# A helical minibinder against ribosome hibernation promoting factor

The starting design was a minibinder of 73 residues that laid its second and third helices against ribosome hibernation promoting factor from Bacteroidota. Every structure and outcome described here came from computational prediction, and no binding was measured in the laboratory.

Target sequence: MKVHTEAVQFKADSKLIDYVEKKVGKMEQYFDHIIEAQVYLKLENSGQVRDKIAEVRLSVPGDTIIVKETSKTFEASIDSAVDTLKRQLIKYKEKNDKVTR

Starting binder sequence: PSLKEIRARFRRIMNRVADRALRNGDSIKKSNAKGFSALLRAARRAGIPLTEEVIDIIFELADEWAERAEAAQ

A model of the two together, with the target as the first chain:
Amino acid sequence: MKVHTEAVQFKADSKLIDYVEKKVGKMEQYFDHIIEAQVYLKLENSGQVRDKIAEVRLSVPGDTIIVKETSKTFEASIDSAVDTLKRQLIKYKEKNDKVTR
Amino acid sequence: PSLKEIRARFRRIMNRVADRALRNGDSIKKSNAKGFSALLRAARRAGIPLTEEVIDIIFELADEWAERAEAAQ
């Protein structure tokens, strides 16, 4: 599965990118028909201590699962986003695993 | 059934399904995904609601199997 990570209007160090791609890329072991993942890392422009936003778009057959989480670090935002993605993946599989009865 | 009983039953199902898929030539990732799907079906068949605790068990068992399978390569 391809994971594309973009830091929007800032530079992310390689350790952050590696963390993101490892955490998000693990989703493939639960559902091998995931097409790709797009990750957008953003800073909240408030002029104060910036919140760290992680948006993950998971492309699956017939749908796109999108989650967005905000925390004080990108790593915490990605952790929360992956946890939400896990729950959304179950809902997706339940809908697409229904028997025609 | 208690969470301990669910974990034990689901571990057996995960291992059986994923091990068989791996033996049949599937990749570790595909085998893990098949085992994961089998756990969701097993919960439905047994009338076990997908509470947060049951969901956590299912992901833990999938991770556990994948780690062992990768270590065995």

The site had two parts, a target helix and loop running from Lys26 to Asp32, and a second helical stretch from Lys86 onward. In the middle, the binder's Phe36, Leu40, Ile55 and Phe59 covered a patch formed by the target's Tyr30 and Ile90 and the long side chains of nearby lysines and an arginine. At one edge, the binder's Asn32 and Ala33 hydrogen-bonded to the backbone of the target's Gln29. Salt bridges ringed the patch, joining binder Lys29 to target Glu28, Arg44 to Glu94, Glu52 and Asp56 to Arg87, and Asp63 to Lys26.

Each trial mutated the best design so far, the incumbent, and was compared with it.

## The central patch and its charged rim

The first trial, D56G, was predicted to be harmless, though no improvement, so the starting design stayed. On the binder's third helix, Asp56 had formed a salt bridge with the target's Arg87. Glycine made no lasting contact, and the binder's Ile55 also came away from that arginine. The bridge was probably dispensable because the binder's Glu52 offered Arg87 another partner.

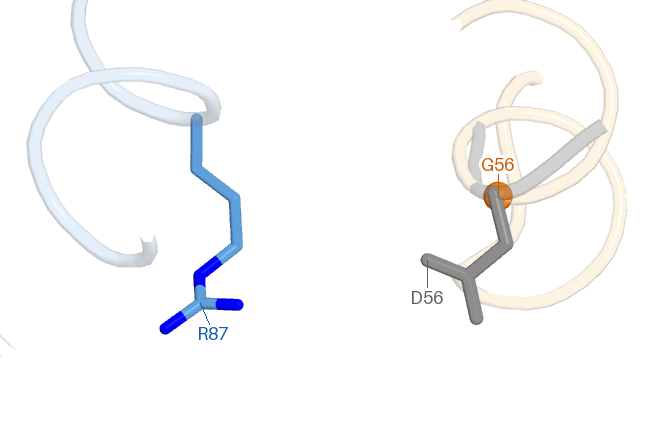
The D56G mutation beside target Arg87, with the old side chain in gray, the new one in orange and target residues in blue. These views use one predicted model apiece and draw its polar contacts as dashes; the text counts only contacts that most of the models share.

With F36Y, predicted binding was far weaker. Phe36, on the second helix, had rested against the target's Tyr30 and Lys93, and the tyrosine version could not be placed on the target with confidence. The only addition was a hydroxyl, so the ring may have occupied a space with no room or partner for a polar tip.

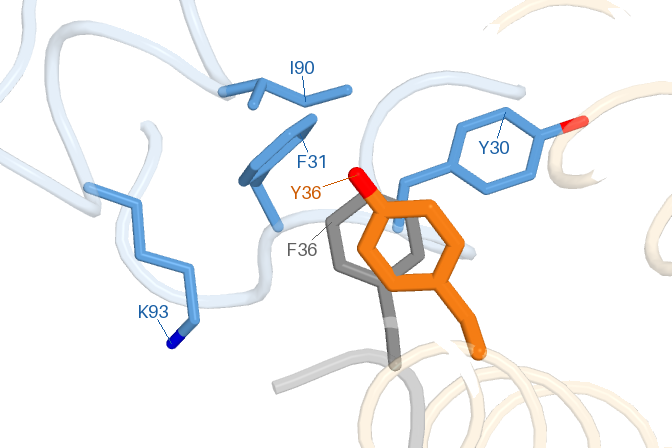
F36Y shown with target Tyr30, Phe31, Ile90 and Lys93.

Predicted affinity also fell sharply with F59K. From the third helix, Phe59 had touched the target's Tyr30, Lys86 and Ile90, and with lysine there was no reliable model of the complex. Trading a flat hydrophobic ring for a positive charge likely both uncovered the patch and repelled Lys86.

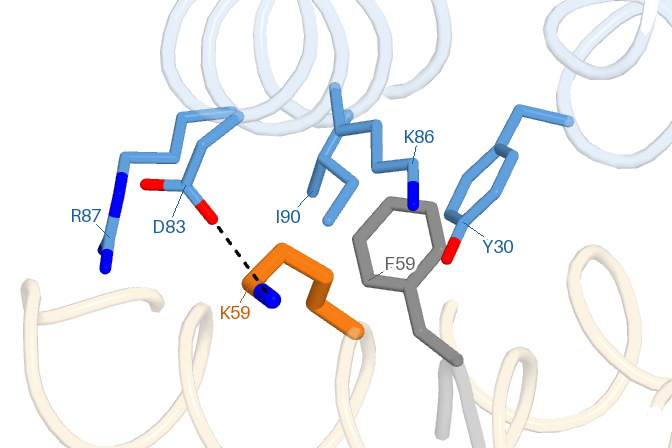
F59K among target Tyr30, Asp83, Lys86, Arg87 and Ile90.

The pair K30G/D63N was computed to be strongly unfavorable. The binder's Lys30 had only grazed the target's Asp32, whereas Asp63 had bridged to the target's Lys26 and both hydrogen-bonded to and leaned on Tyr30. The mutant had no dependable binding arrangement. Asparagine removed a charge and glycine could have loosened the second helix, but this trial could not separate the two.

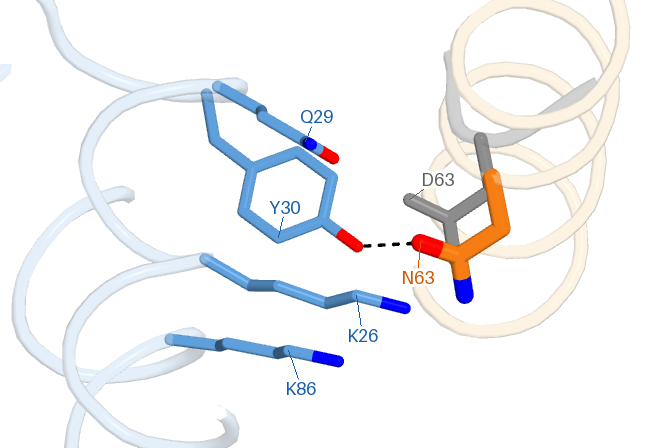
D63N near target Lys26, Gln29, Tyr30 and Lys86.

F59Y was predicted to be helpful, and it became the incumbent. Tyrosine kept the ring's contacts with the target's Tyr30, Lys86 and Ile90 and added a hydrogen bond to the backbone of Lys86. The same substitution thus had opposite predicted effects at binder positions 36 and 59. Here, it seems, the hydroxyl had a partner within reach.

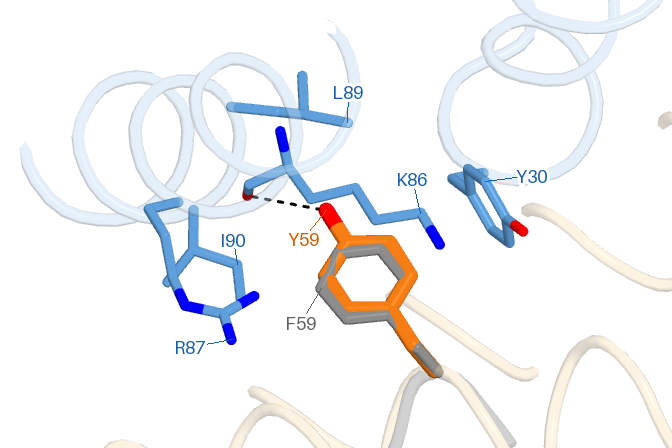
F59Y surrounded by target Tyr30, Lys86, Arg87, Leu89 and Ile90.

On that new background, A33T/I55W made predicted binding much weaker. The binder's Ala33 had made a backbone-to-backbone hydrogen bond with the target's Gln29 and touched Asp32, while threonine merely rested on Gln29. Tryptophan reached the same target residues as Ile55, Arg87 and Ile90. Nearby, the binder's Phe36 lost Ile90 and Lys93, and Ser37 lost its hydrogen bond to Lys93. Either larger side chain might have pushed the second helix out of place.

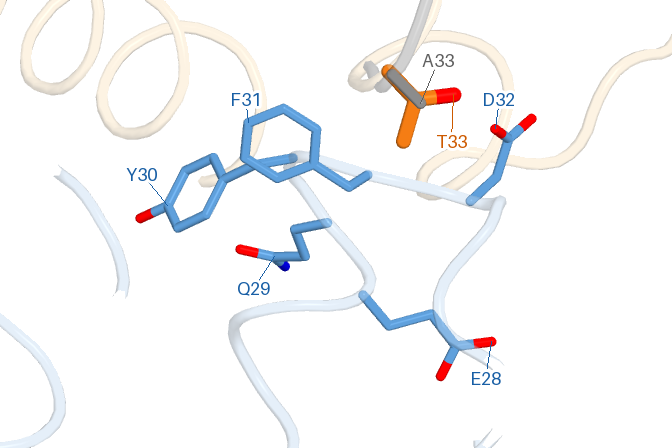
A33T beside the target stretch from Glu28 to Asp32.

## Helix 3 and the surface around target Tyr30

D63M was predicted to be very harmful. Methionine only brushed the target's Lys26 and Tyr30, replacing neither the salt bridge nor the hydrogen bond of the aspartate. The losses extended to the second helix, where the binder's Ala33 let go of Gln29, Phe36 of Lys93, and Arg44 of Asp97, a salt-bridge partner in the incumbent. That spread suggested that Asp63 helped seat the whole binder.

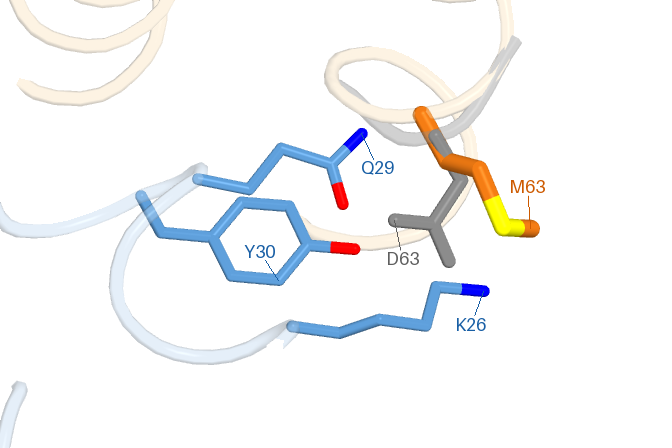
D63M with target Lys26, Gln29 and Tyr30.

The trial of F36R/D63R brought a steep fall in predicted affinity. The binder's Phe36 had covered the target's Tyr30, Ile90 and Lys93, and Asp63 had held Lys26 and Tyr30. With two arginines, the complex could not be modelled confidently. Each put a positive charge where a target lysine had been, so either could plausibly have done the damage.

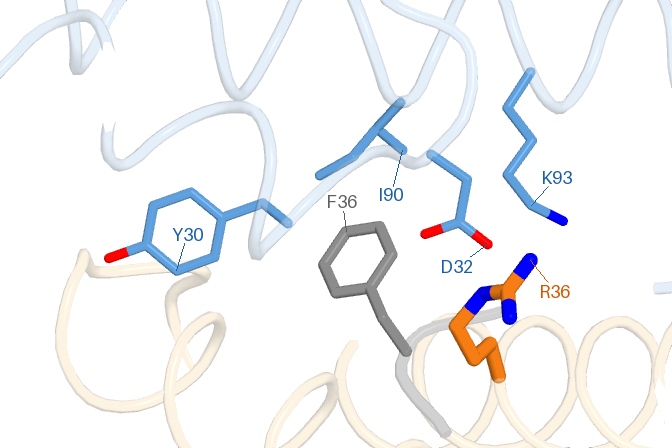
F36R with target Tyr30, Asp32, Ile90 and Lys93.

Y59E was computed to be highly unfavorable. Glutamate still touched the target's Tyr30 and Lys86 and formed a salt bridge with the lysine, but it gave up Ile90 and the backbone hydrogen bond. The binder's Phe36 shifted from Ile90 and Lys93 toward Phe31, and Ala33 lost its bond to Gln29, while binder Lys30 gained a bridge to target Asp32. New salt bridges apparently could not replace aromatic coverage. Both charges had now fared badly at position 59.

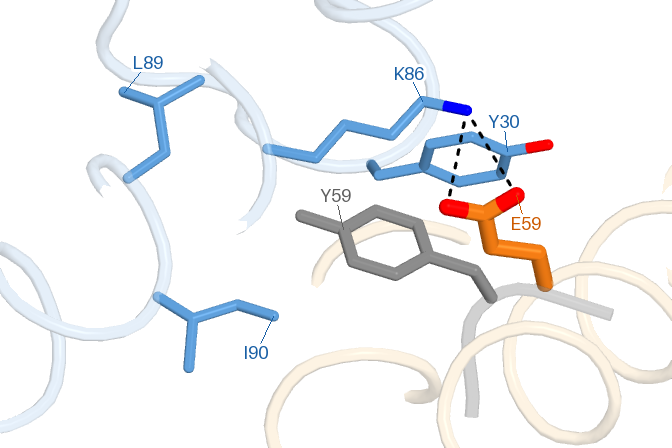
Y59E against target Tyr30, Lys86, Leu89 and Ile90.

## Helix 2 and the backbone of target Gln29

For A33R/F36M, predicted binding was weaker. Arginine exchanged the alanine's backbone bond with target Gln29 for a hydrogen bond to the backbone of Glu28, and lay across Tyr30, Phe31 and Asp32. Methionine kept Tyr30 but missed Ile90 and Lys93. The binder's Asn32 and Glu70 also lost hydrogen bonds to Gln29, and Arg44 its bridge to Asp97. The arginine's wider reach seemed not to offset these losses, although neither mutation was tested alone.

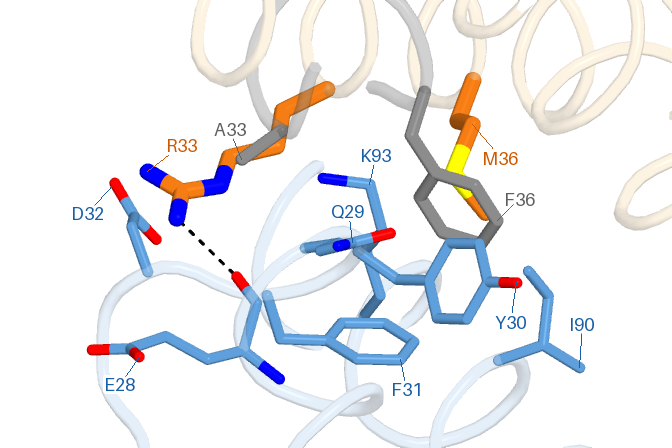
A33R/F36M with target Glu28 through Asp32, Ile90 and Lys93.

N32Y lowered predicted affinity by a wide margin. The binder's Asn32 had hydrogen-bonded to the backbone of the target's Gln29, and tyrosine settled on Tyr30 instead. The binder's Ala33 lost its hold on Gln29 and Asp32, and Phe36 lost Tyr30. The new ring may have wedged itself into a spot that needed a close approach.

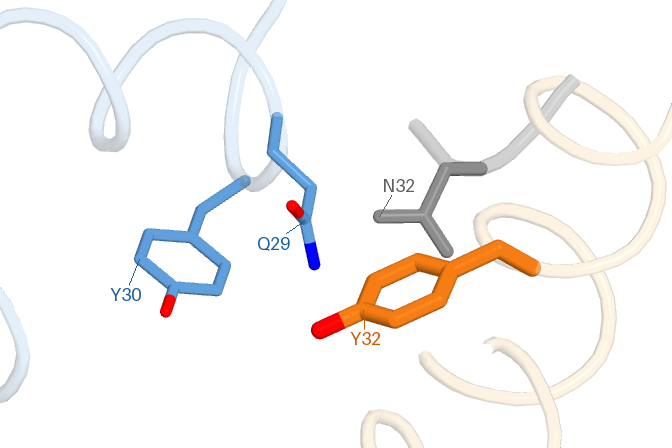
N32Y next to target Gln29 and Tyr30.

Predicted binding was again far weaker with N32Q/A33M. Glutamine, just one carbon longer than asparagine, scarcely reached the target's Gln29 and Tyr30. Methionine lay on Phe31 and Asp32, and neither position kept its hydrogen bond to Gln29. The binder's Phe36 traded Lys93 for Phe31, while Ser37 and Glu70 lost their bonds to Lys93 and Gln29. Added bulk probably displaced this edge, with each mutation's share unknown.

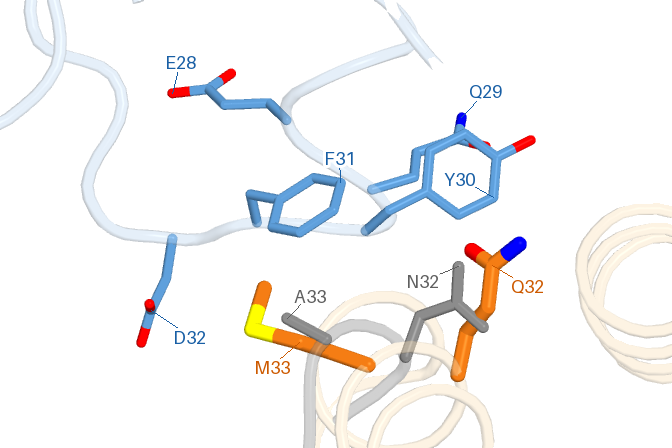
N32Q/A33M along target Glu28, Gln29, Tyr30, Phe31 and Asp32.

## The end of helix 3 and the edges of the site

D63Q was computed to be strongly unfavorable. Glutamine preserved the hydrogen bond to the target's Tyr30, but lost the packing against its ring and the salt bridge to Lys26. The binder's Phe36 again moved from Lys93 to Phe31, and Glu70 released Gln29. A hydrogen bond alone was apparently insufficient, which pointed to the aspartate's charge and short reach.

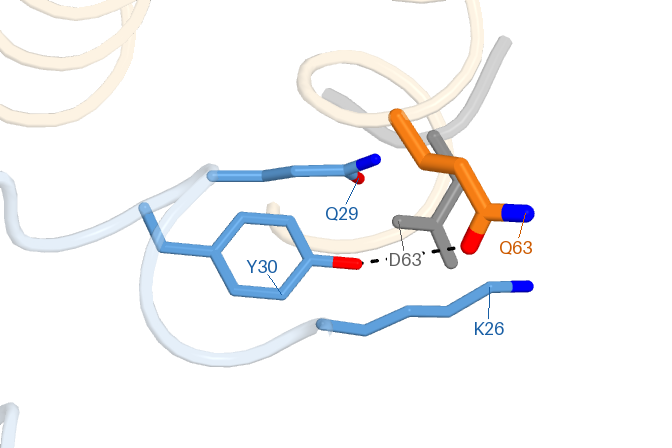
D63Q facing target Lys26, Gln29 and Tyr30.

With R11E/A66F, predicted affinity rose, and both mutations joined Tyr59 in the incumbent. Position 11, on the binder's first helix, had no persistent target contact as either arginine or glutamate. On the third helix, Ala66 had hardly reached the target's Gln29, whereas phenylalanine lay against it, though the binder's Glu70 lost its hydrogen bond there. Filling that gap was the visible explanation, but the charge reversal could also have contributed near such a lysine-rich site.

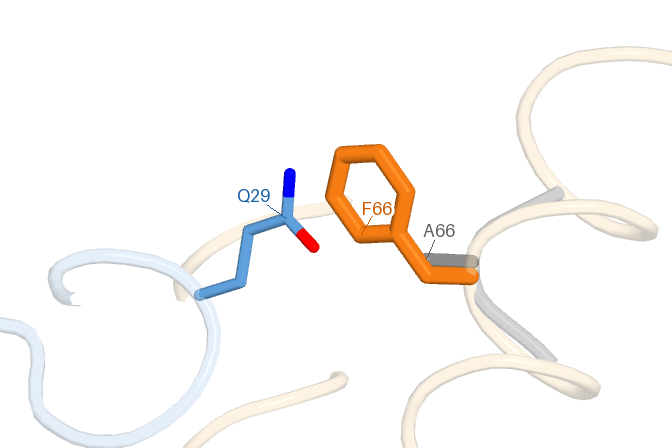
A66F beside target Gln29.

L40Y/D63H was predicted to be severely harmful. The binder's Leu40 had sat on the target's Ile90 and Lys93. Tyrosine left Ile90, spread over Lys93, Glu94 and Asp97, and hydrogen-bonded to Asp97 and the Lys93 backbone. Histidine bonded to Gln29 in place of the aspartate's contacts with Lys26 and Tyr30. Elsewhere, the binder's Lys29 gained packing on Glu28 and Arg41 a bridge to Asp97, while Ala33 lost its bond to Gln29 and Glu52 its bridge to Arg87. Losing Asp63 could have accounted for the result, so the value of Tyr40 remained open.

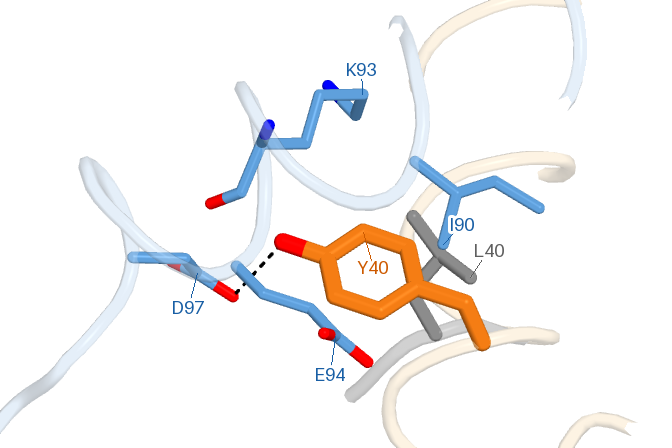
L40Y with target Ile90, Lys93, Glu94 and Asp97.

N32S left predicted binding essentially unchanged, and the incumbent kept its asparagine. Serine retained the hydrogen bond to the backbone of the target's Gln29 and also nestled against that residue, while the binder's Lys29 gained packing on Glu28. Set beside the tyrosine and glutamine trials, this suggested that a short hydrogen-bond donor was what the position needed.

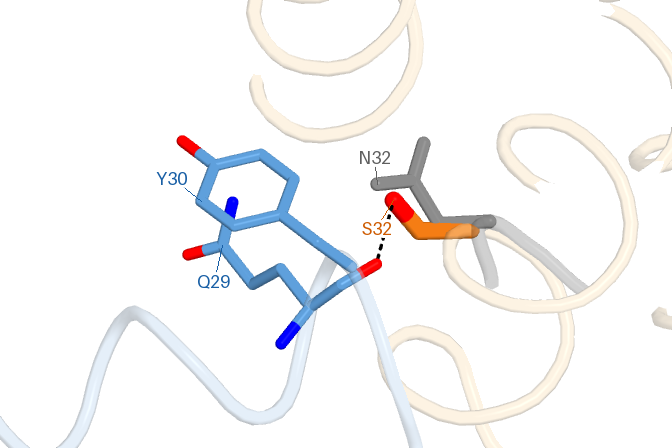
N32S alongside target Gln29 and Tyr30.

D63G caused a large drop in predicted affinity. Glycine had only slight contact with the target's Tyr30 and none with Lys26. The binder's Lys29 gained packing on Glu28, but Ala33 lost its bond to Gln29, Phe36 left Ile90, and Arg44 parted from Glu94. Glycine had been tolerated in place of Asp56 on the same helix, so the loss likely reflected the particular contacts of Asp63 more than a weakened helix.

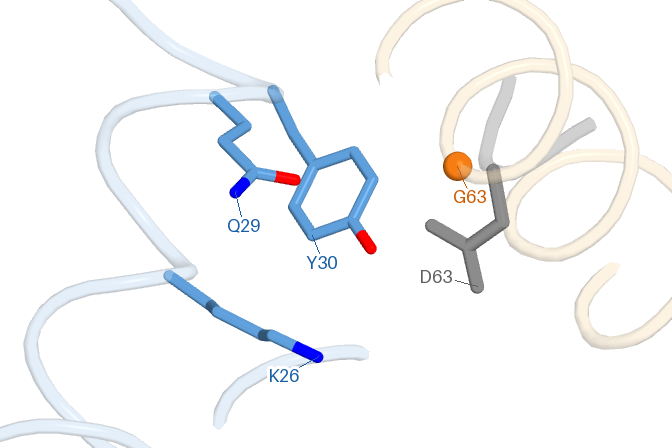
D63G in the vicinity of target Lys26, Gln29 and Tyr30.

## The interface as a whole

The best design overall carried R11E/F59Y/A66F. Its predicted binding was far stronger than that of the starting design, and its interface was modelled with confidence.

Final binder sequence: PSLKEIRARFERIMNRVADRALRNGDSIKKSNAKGFSALLRAARRAGIPLTEEVIDIIYELADEWFERAEAAQ

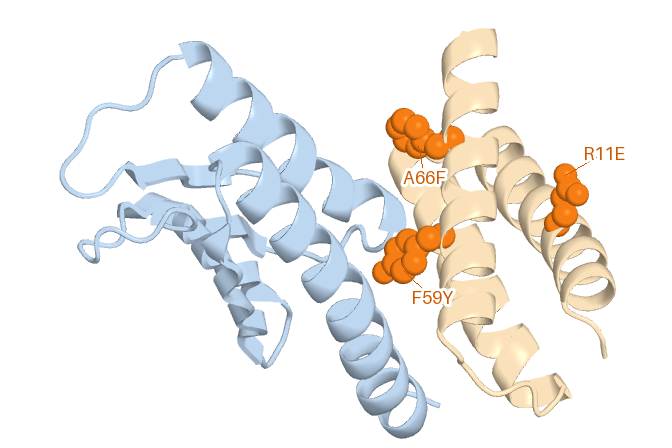
The whole final complex, with the target in pale blue, the binder in pale orange and the side chains that differ from the start as orange spheres.

The predictions favored aromatic cover over the target's Tyr30 and Ile90, with phenylalanine at binder position 36 and tyrosine at 59, where the hydroxyl could reach the Lys86 backbone. Leu40 and Ile55 completed that patch, although neither was varied alone. They also favored aspartate at 63, engaging the target's Lys26 and Tyr30 together. Every design that replaced it fared far worse, whereas the bridge from Asp56 to the target's Arg87 could be spared.

Around the target's Gln29, the predictions favored a short polar residue at binder position 32, either asparagine or serine. Alanine at 33 and phenylalanine at 66 were also preferred, the latter together with Glu11, though only on evidence from paired mutations. The changes to avoid were a charge at 59, a hydroxyl on the ring at 36, extra bulk at 32 and probably 33, and any loss of Asp63, even when the mutant offered new contacts elsewhere.